# Stepwise substitutions in a minibinder against a Mycobacteriales immunity protein

The target was an Immunity protein 63 domain-containing protein from Mycobacteriales, possibly represented here by a single domain. Its site spanned strands, helices and loops, mixing charged side chains with hydrophobic patches and exposed backbone. All structures and binding effects described here were computed, and none was measured.

Target sequence: MGEDVFDAALRAAIDDVAARLGATPDDVPTLGFSRDDGSAACWHAADGWHVGTRERGAVLDDRHTTDRDVFTSWVAASIAERVAARHHSPEDDDYRRAAWREQYRLLAGLNHQWAETWLADTRATLIESGATQSTLDKLPHSAS

Starting 63-residue binder: DEREELLRALLILARRQGIPVEGLRERFEEDPPRFIRFLKRKDIDFSKIDFDRYPGFAPYFLP

Predicted starting complex, target first:
Amino acid sequence: MGEDVFDAALRAAIDDVAARLGATPDDVPTLGFSRDDGSAACWHAADGWHVGTRERGAVLDDRHTTDRDVFTSWVAASIAERVAARHHSPEDDDYRRAAWREQYRLLAGLNHQWAETWLADTRATLIESGATQSTLDKLPHSAS
Amino acid sequence: DEREELLRALLILARRQGIPVEGLRERFEEDPPRFIRFLKRKDIDFSKIDFDRYPGFAPYFLP
């Protein structure tokens, strides 16, 4: 059942991203199910491929696409997020600046367009959720 | 449940603003004022939360 949802090519692409990022299995979103603990999951539904986060039955975020390359980029961003998170303490006041800088660097190393899209999407999400200018200023700059 | 609804709103904000969500429920359950101070130190904007719906928790958001 879950194998039909994520064909061999898509699974190989995800495995390649994980390997290139030095990810552990826990850094990769669960495929076809959610731990319901705030960690990332991905799945396929009638409206496309989803990446999202759930906690005790509540949906914290959920986005979907019919574009396999966009989906792969979202999974890569999630893996990069987890890899970067292992290197920084959330208790640090500047945690997000450091973690977002590393996540951008990791993504840019895989695919420059993925990093730029991630940065734009992250800025948009911050603005929509009411983030302060101080928070927005923590985002990394685009590399030239 | 007022408490649960507030927690879910806070978790959504945390997720959208880049704060790791894993374990935050337990922190809220153990010490809600300390958890809210943690979010304040992260400069999380609570303006979209209607605290009139959660009157038992309004004091925790005071300066």
């Amino acid at each position: 059942m879950g194998e039909d949802v994520f064909d061999a090519a898509l699974r190989a692409a995800i495995d390649d991203v994980a390997a290139r990022l030095g990810a552990t299995p826990d850094d990769v979103p669960t495929l076809g199910f959610s731990r319901d603990d705030g960690s990332a999951a991905c799945w396929h539904a009638a409206d496309g491929w989803h990446v999202g986060t759930r906690e005790r039955g509540a949906v914290l975020d959920d986005r979907h696409t019919t574009d396999r390359d966009v989906f792969t980029s979202w999974v890569a961003a999630s893996i990069a997020e987890r890899v970067a998170a292992r290197h920084h303490s959330p208790e640090d006041d500047d945690y997000r600046r450091a973690a977002w800088r590393e996540q951008y660097r990791l993504l840019a190393g895989l695919n420059h367009q993925w990093a730029e899209t991630w940065l734009a999407d992250t800025r948009a999400t911050l603005i929509e959720s009411g983030a302060t200018q101080s928070t927005l200023d923590k985002l990394p700059h685009s590399a030239s | 449940d007022e408490r649960e609804e507030l927690l879910r709103a806070l978790l959504i904000l945390a997720r959208r603003q880049g704060i790791p969500v894993e374990g935050l429920r337990e922190r809220f359950e153990e010490d809600p004022p300390r958890f809210i101070r943690f979010l304040k130190r992260k400069d999380i904007d609570f303006s979209k939360i209607d605290f009139d719906r959660y009157p038992g928790f309004a004091p925790y958001f005071l300066p």

Each step was made on the working design, the best so far, and compared with it. Substituted residues are always the binder's, and the partners they contact are the target's.

## Step 1: Arg25 to His, Phe38 to Ala, Lys48 to Leu

Arg25, in helix 2, formed a salt bridge with target Glu55. Phe38, in helix 3, grazed Pro90 and Glu91, and loop residue Lys48 hydrogen-bonded to the Glu128 backbone. Replacing all three was predicted to reduce affinity, and the set was discarded. His25 hydrogen-bonded to Arg56, Ala38 made no steady contact, and Leu48 lay against Ser129 and Gly130. Losing the Glu55 bridge and Glu128 bond may have outweighed the new contacts.

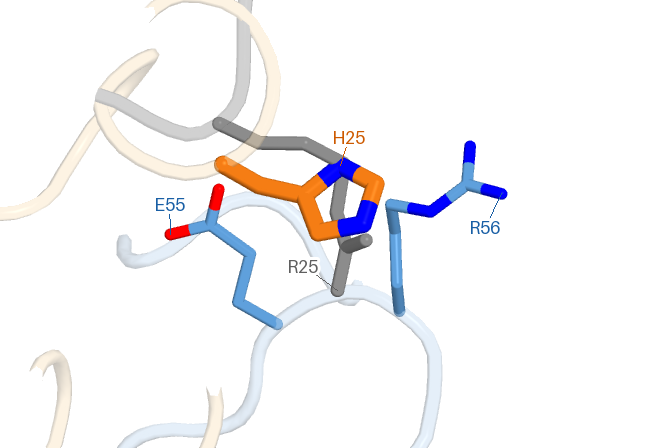
Arg25 to His beside target Glu55 and Arg56, with the old side chain gray, the new one orange and target residues blue. Here and below, any dashes link polar atoms that lie close in one sampled model; the description keeps to bonds found in a majority of the models.

## Step 2: Arg27 to Tyr, Arg41 to His, Asp45 to Asn

Arg27, in helix 2, paired with target Glu91, which Arg41 in helix 3 only brushed. Loop residue Asp45 skimmed Gly130 and Thr132. The substitutions were neutral for predicted binding and were not kept. Tyr27 lost contact, while His41 hydrogen-bonded to Asp93 and Asn45 to the Gly130 backbone, perhaps offsetting the missing salt bridge.

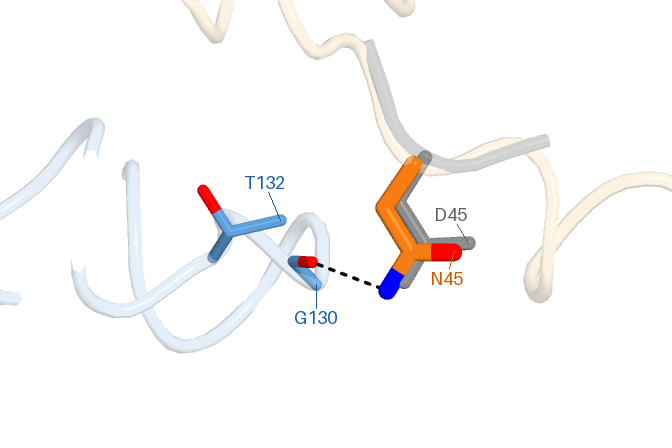
Asp45 to Asn near target Gly130 and Thr132.

## Step 3: Glu22 to Arg, Phe35 to Val

Loop residue Glu22 formed a salt bridge with target Arg82, whereas Phe35 in helix 3 had no steady partner. Modelled binding was essentially unaffected by replacing them, and the working design stood. Arg22 sat near the like-charged Arg82 but reached Asp26 and Asp37, while Val35 made no steady contact. With both acidic and basic neighbors, position 22 apparently accepted either charge.

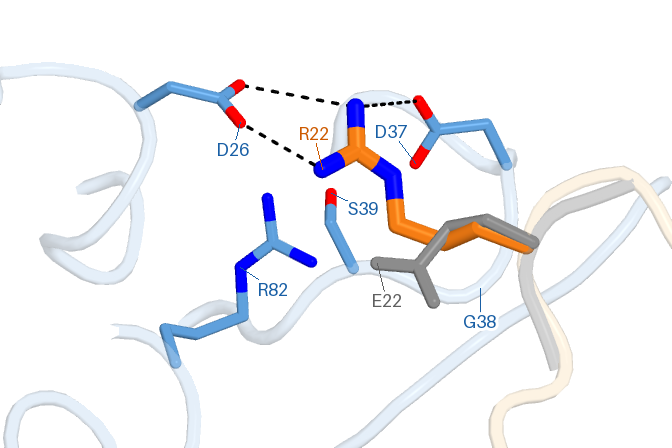
Glu22 to Arg among target Asp26, Asp37 and Arg82.

## Step 4: Ile19 to Glu, Lys42 to His, Asp43 to Leu

Loop residue Ile19 rested on target Arg96. Lys42, in helix 3, hydrogen-bonded to the Pro90 and Asp92 backbone, and Asp43 to Thr132. With these replaced, predicted recognition deteriorated sharply, and the variant was dropped. Glu19 bonded to Tyr95 and Arg96, but His42 hardly reached the target and Leu43 only packed against Tyr95. Histidine probably lacked the reach of lysine, and leucine's side chain cannot hydrogen-bond.

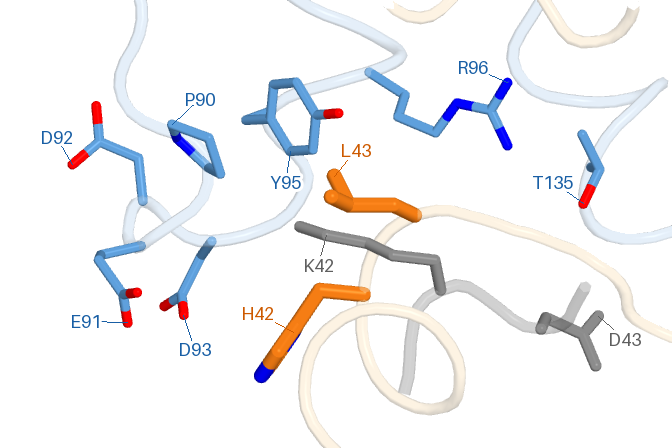
Lys42 to His and Asp43 to Leu near target Pro90, Asp92, Tyr95 and Arg96.

## Step 5: Leu13 to Ser, Arg15 to Asp, Arg25 to Asp

In helix 1, Leu13 grazed target Ser129, and Arg15 bridged Asp61 and Glu81. Arg25 paired with Glu55. The three substitutions were predicted to reduce affinity greatly and were discarded. The binder could not be placed reliably, so its new contacts were unknown. Putting acids where arginines had met acidic partners plausibly caused repulsion.

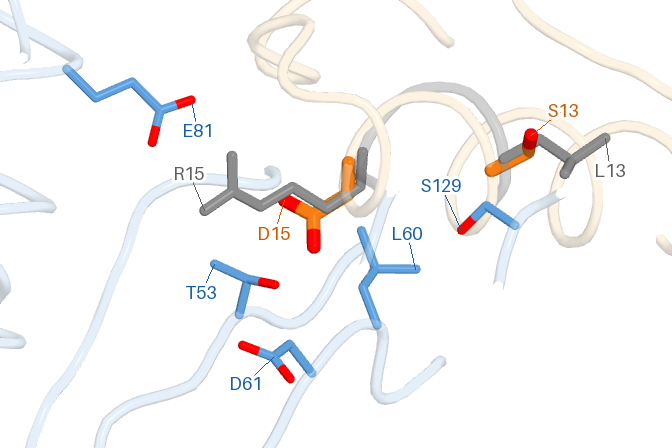
Arg15 to Asp and Leu13 to Ser, with target Asp61, Glu81 and Ser129.

## Step 6: Arg15 to Leu, Pro20 to Tyr, Arg25 to Glu

Besides its salt bridges, Arg15 hydrogen-bonded to target Thr53. Loop residue Pro20 lay against Pro90 and Tyr95, and Arg25 met Glu55. This combination was strongly unfavorable for predicted binding and was rejected. Leu15 kept only its packing against Leu60 and Asp61, and Tyr20 shifted toward Glu81, Arg82 and Ala85. Glu25 paired with Arg56 but faced the like-charged Glu55. Packing alone seemed a poor replacement for the charge of Arg15, although the other substitutions may have contributed.

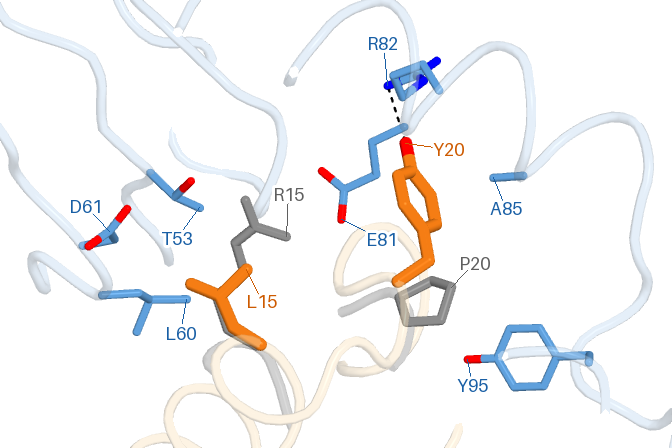
Arg15 to Leu and Pro20 to Tyr near target Asp61, Glu81, Arg82 and Tyr95.

## Step 7: Gly18 to Arg, Arg25 to Glu

Loop residue Gly18 lightly touched target Tyr95, Arg96 and Trp100, while Arg25 lay between its partner Glu55 and the like-charged Arg56. Computed binding suffered with this pair, which was not retained. Arg18 packed against Trp100. Glu25 again paired with Arg56 beside Glu55, and binder Arg8 lost its bond to the Arg56 backbone. Pairing with Arg56 appeared not to make up for these losses.

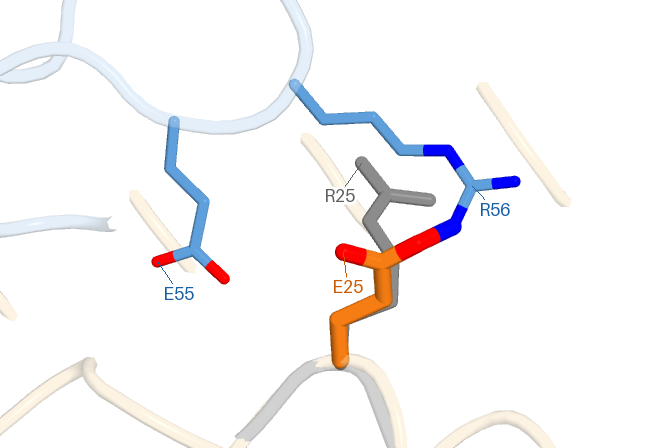
Arg25 to Glu beside target Glu55 and Arg56.

## Step 8: Ile12 to Tyr, Asp43 to Glu

Ile12, in helix 1, rested on target Leu60, and Asp43 hydrogen-bonded to Thr132. With both replaced, predicted recognition continued largely unaltered, and neither substitution was kept. Tyr12 still covered Leu60, and the longer Glu43 bonded to Ser134 instead. Each apparently filled a role like its predecessor's.

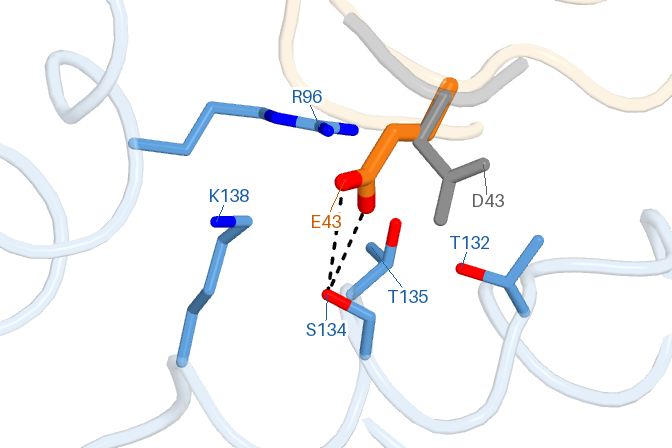
Asp43 to Glu near target Thr132 and Ser134.

## Step 9: Phe38 to Arg, Ile44 to Met, Lys48 to His

Phe38 and loop residue Ile44 made only glancing contacts, the latter with target Arg96, while Lys48 bonded to the Glu128 backbone. The set was predicted to reduce affinity substantially and was dropped. Arg38 paired with Glu91, Met44 remained marginal, and His48 bonded to the Ser129 and Gly130 backbone. Binder Gln17, Pro20 and Lys42 lost some interactions, but the contacts did not readily explain so large a decline.

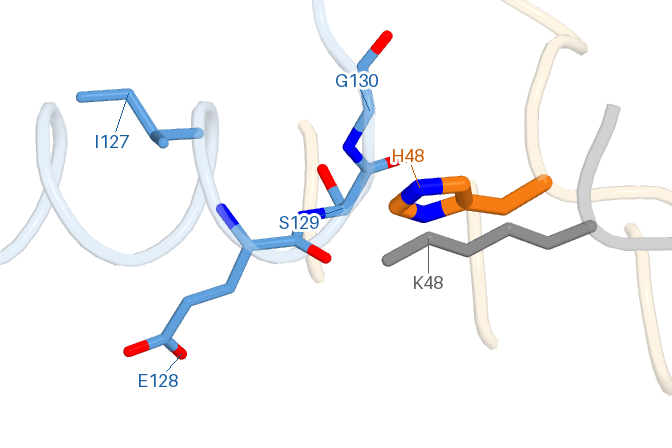
Lys48 to His near target Glu128, Ser129 and Gly130.

## Step 10: Ile12 to Arg, Asp45 to Ser

Ile12 packed against target Leu60, and Asp45 scarcely met Gly130 and Thr132. The pair was favorable for predicted binding and entered the working design. Arg12 kept the Leu60 contact and hydrogen-bonded to the Val59 backbone, while Ser45 bonded to the Gly130 backbone. Binder Lys42 also gained a bond to the Glu91 backbone, and Asp43 gained bonds to Thr135. This wider network probably helped, although neither substitution was tested alone.

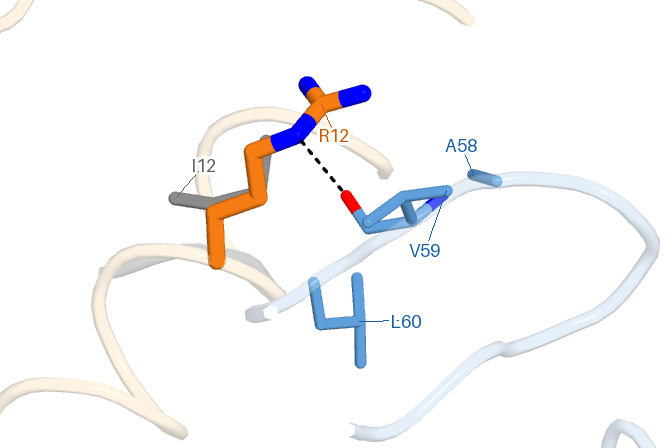
Ile12 to Arg beside target Ala58, Val59 and Leu60.

## Step 11: Pro20 to Ser, Arg25 to Glu

Pro20 sat against target Pro90 and Tyr95, and Arg25 still paired with Glu55. Modelled binding suffered on their replacement, and the variant was set aside. Ser20 exchanged packing for a backbone hydrogen bond to Tyr95, and Glu25 lay near Glu55 with no compensating salt bridge. Repulsion and the loss of proline's packing and rigidity were plausible causes.

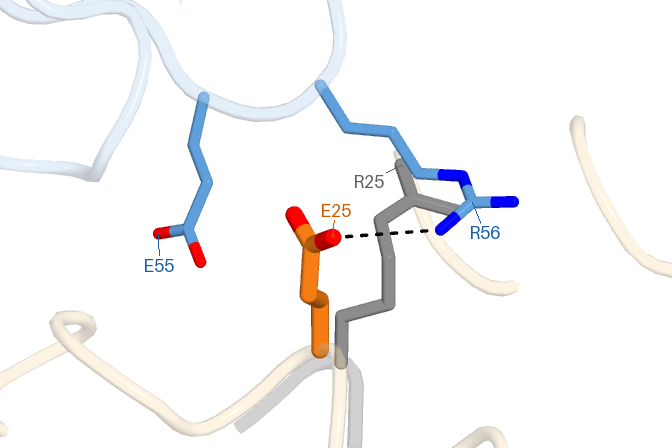
Arg25 to Glu with target Glu55 and Arg56.

## Step 12: Arg8 to Glu, Leu11 to Arg, Asp43 to Gly

In helix 1, Arg8 bonded to the backbone of target Arg56, and Leu11 packed against Glu55 and Leu60. Asp43 held Thr132 and Thr135. Under these substitutions predicted recognition deteriorated, and they were discarded. Glu8 kept only a contact with Ala58, Arg11 paired with Glu55 but left Leu60, and Gly43 barely reached the threonines. The new salt bridge seemingly could not repay the lost bonds and packing.

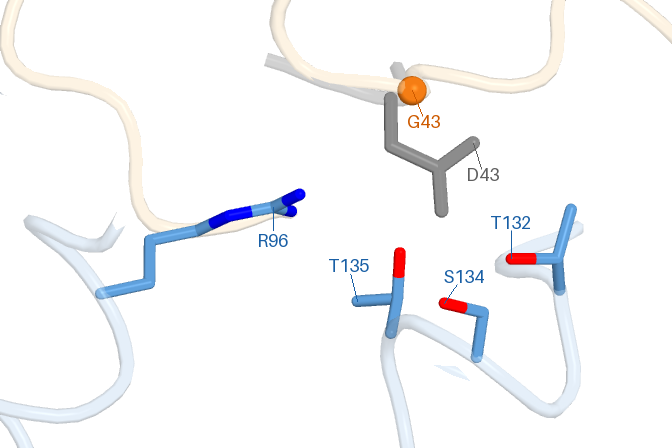
Asp43 to Gly near target Thr132 and Thr135.

## Step 13: Pro20 to Phe, Arg25 to Lys, Ile44 to Tyr

Pro20 contacted target Pro90 and Tyr95, Arg25 bridged to Glu55, and Ile44 brushed Arg96. Replacing them was predicted to reduce affinity severely, so the working design stood. Tyr44 engaged Tyr95 and Arg96, but Phe20 moved toward Arg82 and Ala85, as tyrosine had. Lys25 missed Glu55 while remaining near Arg56. This suggested that a large ring fitted position 20 poorly and that positive charge alone was insufficient at 25.

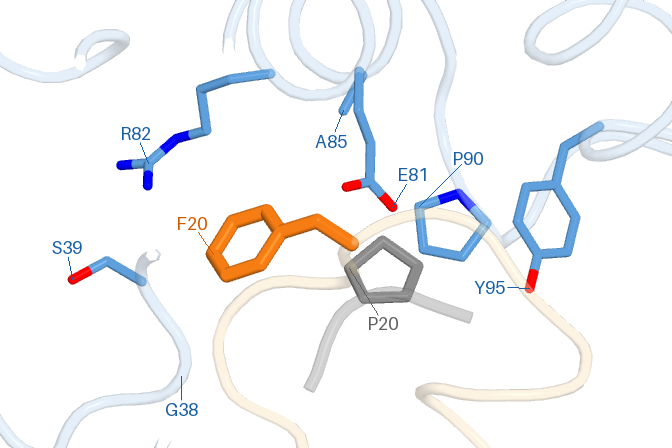
Pro20 to Phe among target Arg82, Ala85, Pro90 and Tyr95.

## Step 14: Arg16 to Asn, Ile19 to Phe, Phe61 to Leu

Arg16, in helix 1, bonded to the backbone of target Leu60 and lay against Thr125 and Ser129. Ile19 rested on Arg96, and loop residue Phe61 had no steady partner. The set was favorable for computed binding and was carried forward. Asn16 kept only the Thr125 contact, and Leu61 stayed off the interface. Phe19 packed against Pro90 and Tyr95, and binder Lys42 gained a salt bridge with Asp93. An aromatic ring plausibly suited that proline and tyrosine surface, though its contribution was not isolated.

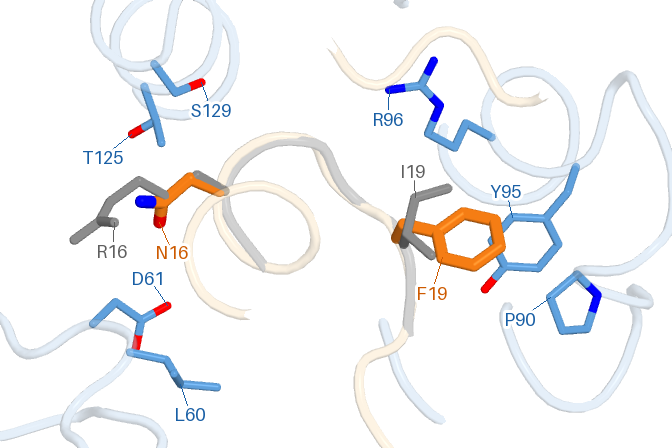
Arg16 to Asn and Ile19 to Phe near target Leu60, Pro90, Tyr95 and Thr125.

## Step 15: Arg8 to Thr, Arg12 to Pro, Asp43 to Asn

Arg8 and Arg12 bonded to the target backbone at Arg56 and Val59, respectively, and Asp43 to Thr132 and Thr135. Predicted binding suffered when they were replaced, and the variant was dropped. Thr8 lost steady contact, Pro12 merely touched Leu60, and Asn43 kept most of aspartate's interactions. The missing arginine bonds, and possibly proline's strain on helix 1, were likely contributors.

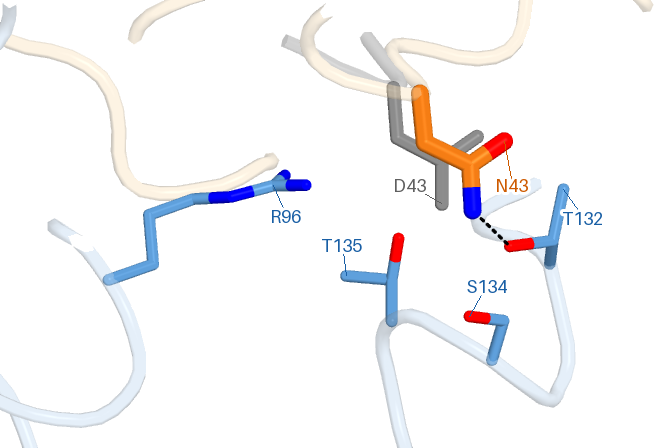
Asp43 to Asn beside target Thr132 and Thr135.

## Step 16: Arg8 to Trp, Arg25 to Gln

Arg8 held the backbone of target Arg56, and Arg25 paired with the neighboring Glu55. With these substitutions modelled recognition deteriorated, and neither was kept. Trp8 spread over Glu55, Arg56 and Ala58, and Gln25 touched only Arg56. Broader packing apparently did not replace the hydrogen bond and salt bridge.

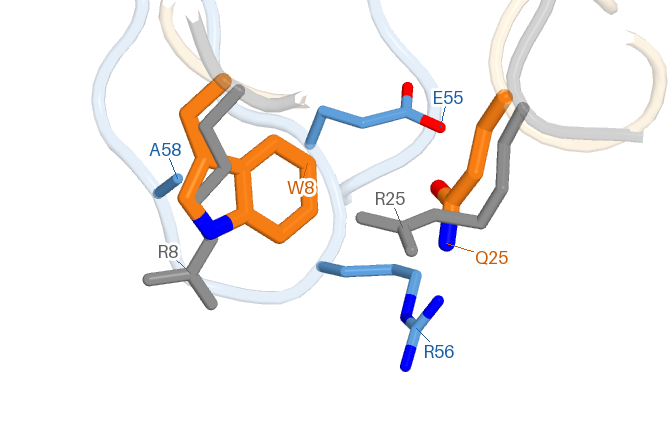
Arg8 to Trp and Arg25 to Gln near target Glu55, Arg56 and Ala58.

## Step 17: Arg12 to Lys, Phe38 to Leu

Arg12 engaged target Val59 and Leu60, while Phe38 lay at the edge of the interface. The pair was predicted to roughly preserve affinity and was not adopted. Lys12 kept the Leu60 packing without the Val59 bond, and Leu38 made no steady contact. That bond therefore seemed dispensable.

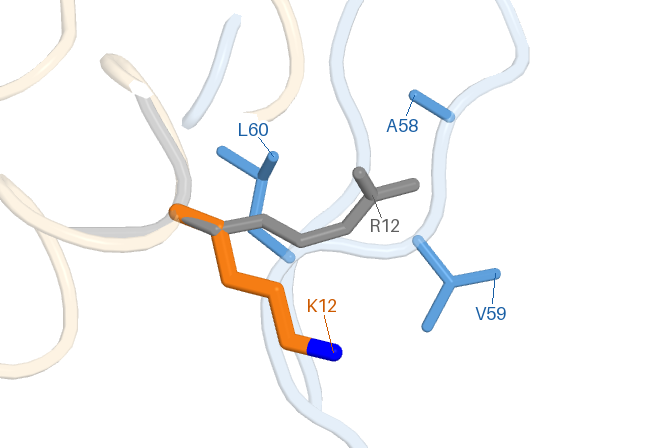
Arg12 to Lys beside target Val59 and Leu60.

## The final design

The best design overall came from step 14 and carried Ile12 to Arg, Arg16 to Asn, Ile19 to Phe, Asp45 to Ser and Phe61 to Leu. It was predicted to bind far better than the starting design, with a confidently modelled interface.

Final sequence: DEREELLRALLRLARNQGFPVEGLRERFEEDPPRFIRFLKRKDISFSKIDFDRYPGFAPYLLP

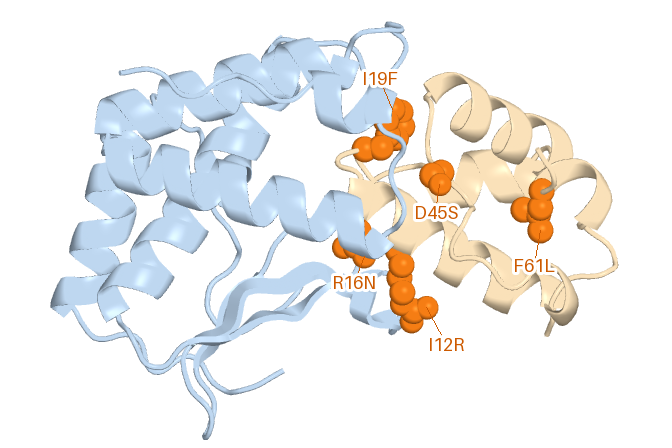
The final complex, with the target pale blue, the binder pale orange and side chains differing from the start as orange spheres.

## What the target wanted from a binder

Because substitutions always came in groups, preferences at single positions were inferences. The predictions favored arginine at binder positions 8, 15 and 25, facing the target's Arg56 backbone, its Asp61 and Glu81, and its Glu55, respectively. They favored covering target Leu60 with binder Leu11 and a long side chain at 12, and covering target Pro90 and Tyr95 with binder Phe19 and Pro20.

The models also favored hydrogen bonds to the target's loops, from lysine at 42, an acid at 43, a small polar residue at 45 and the unvaried Gln17. Both replacements of binder Lys48 appeared in poorer designs, whereas position 22 tolerated either charge.

The predictions disfavored acids at binder positions 8, 15 and 25, large rings at 20, proline within helix 1, and loss of hydrogen bonding at 42 and 43. New contacts were generally not predicted to compensate for giving up these anchors.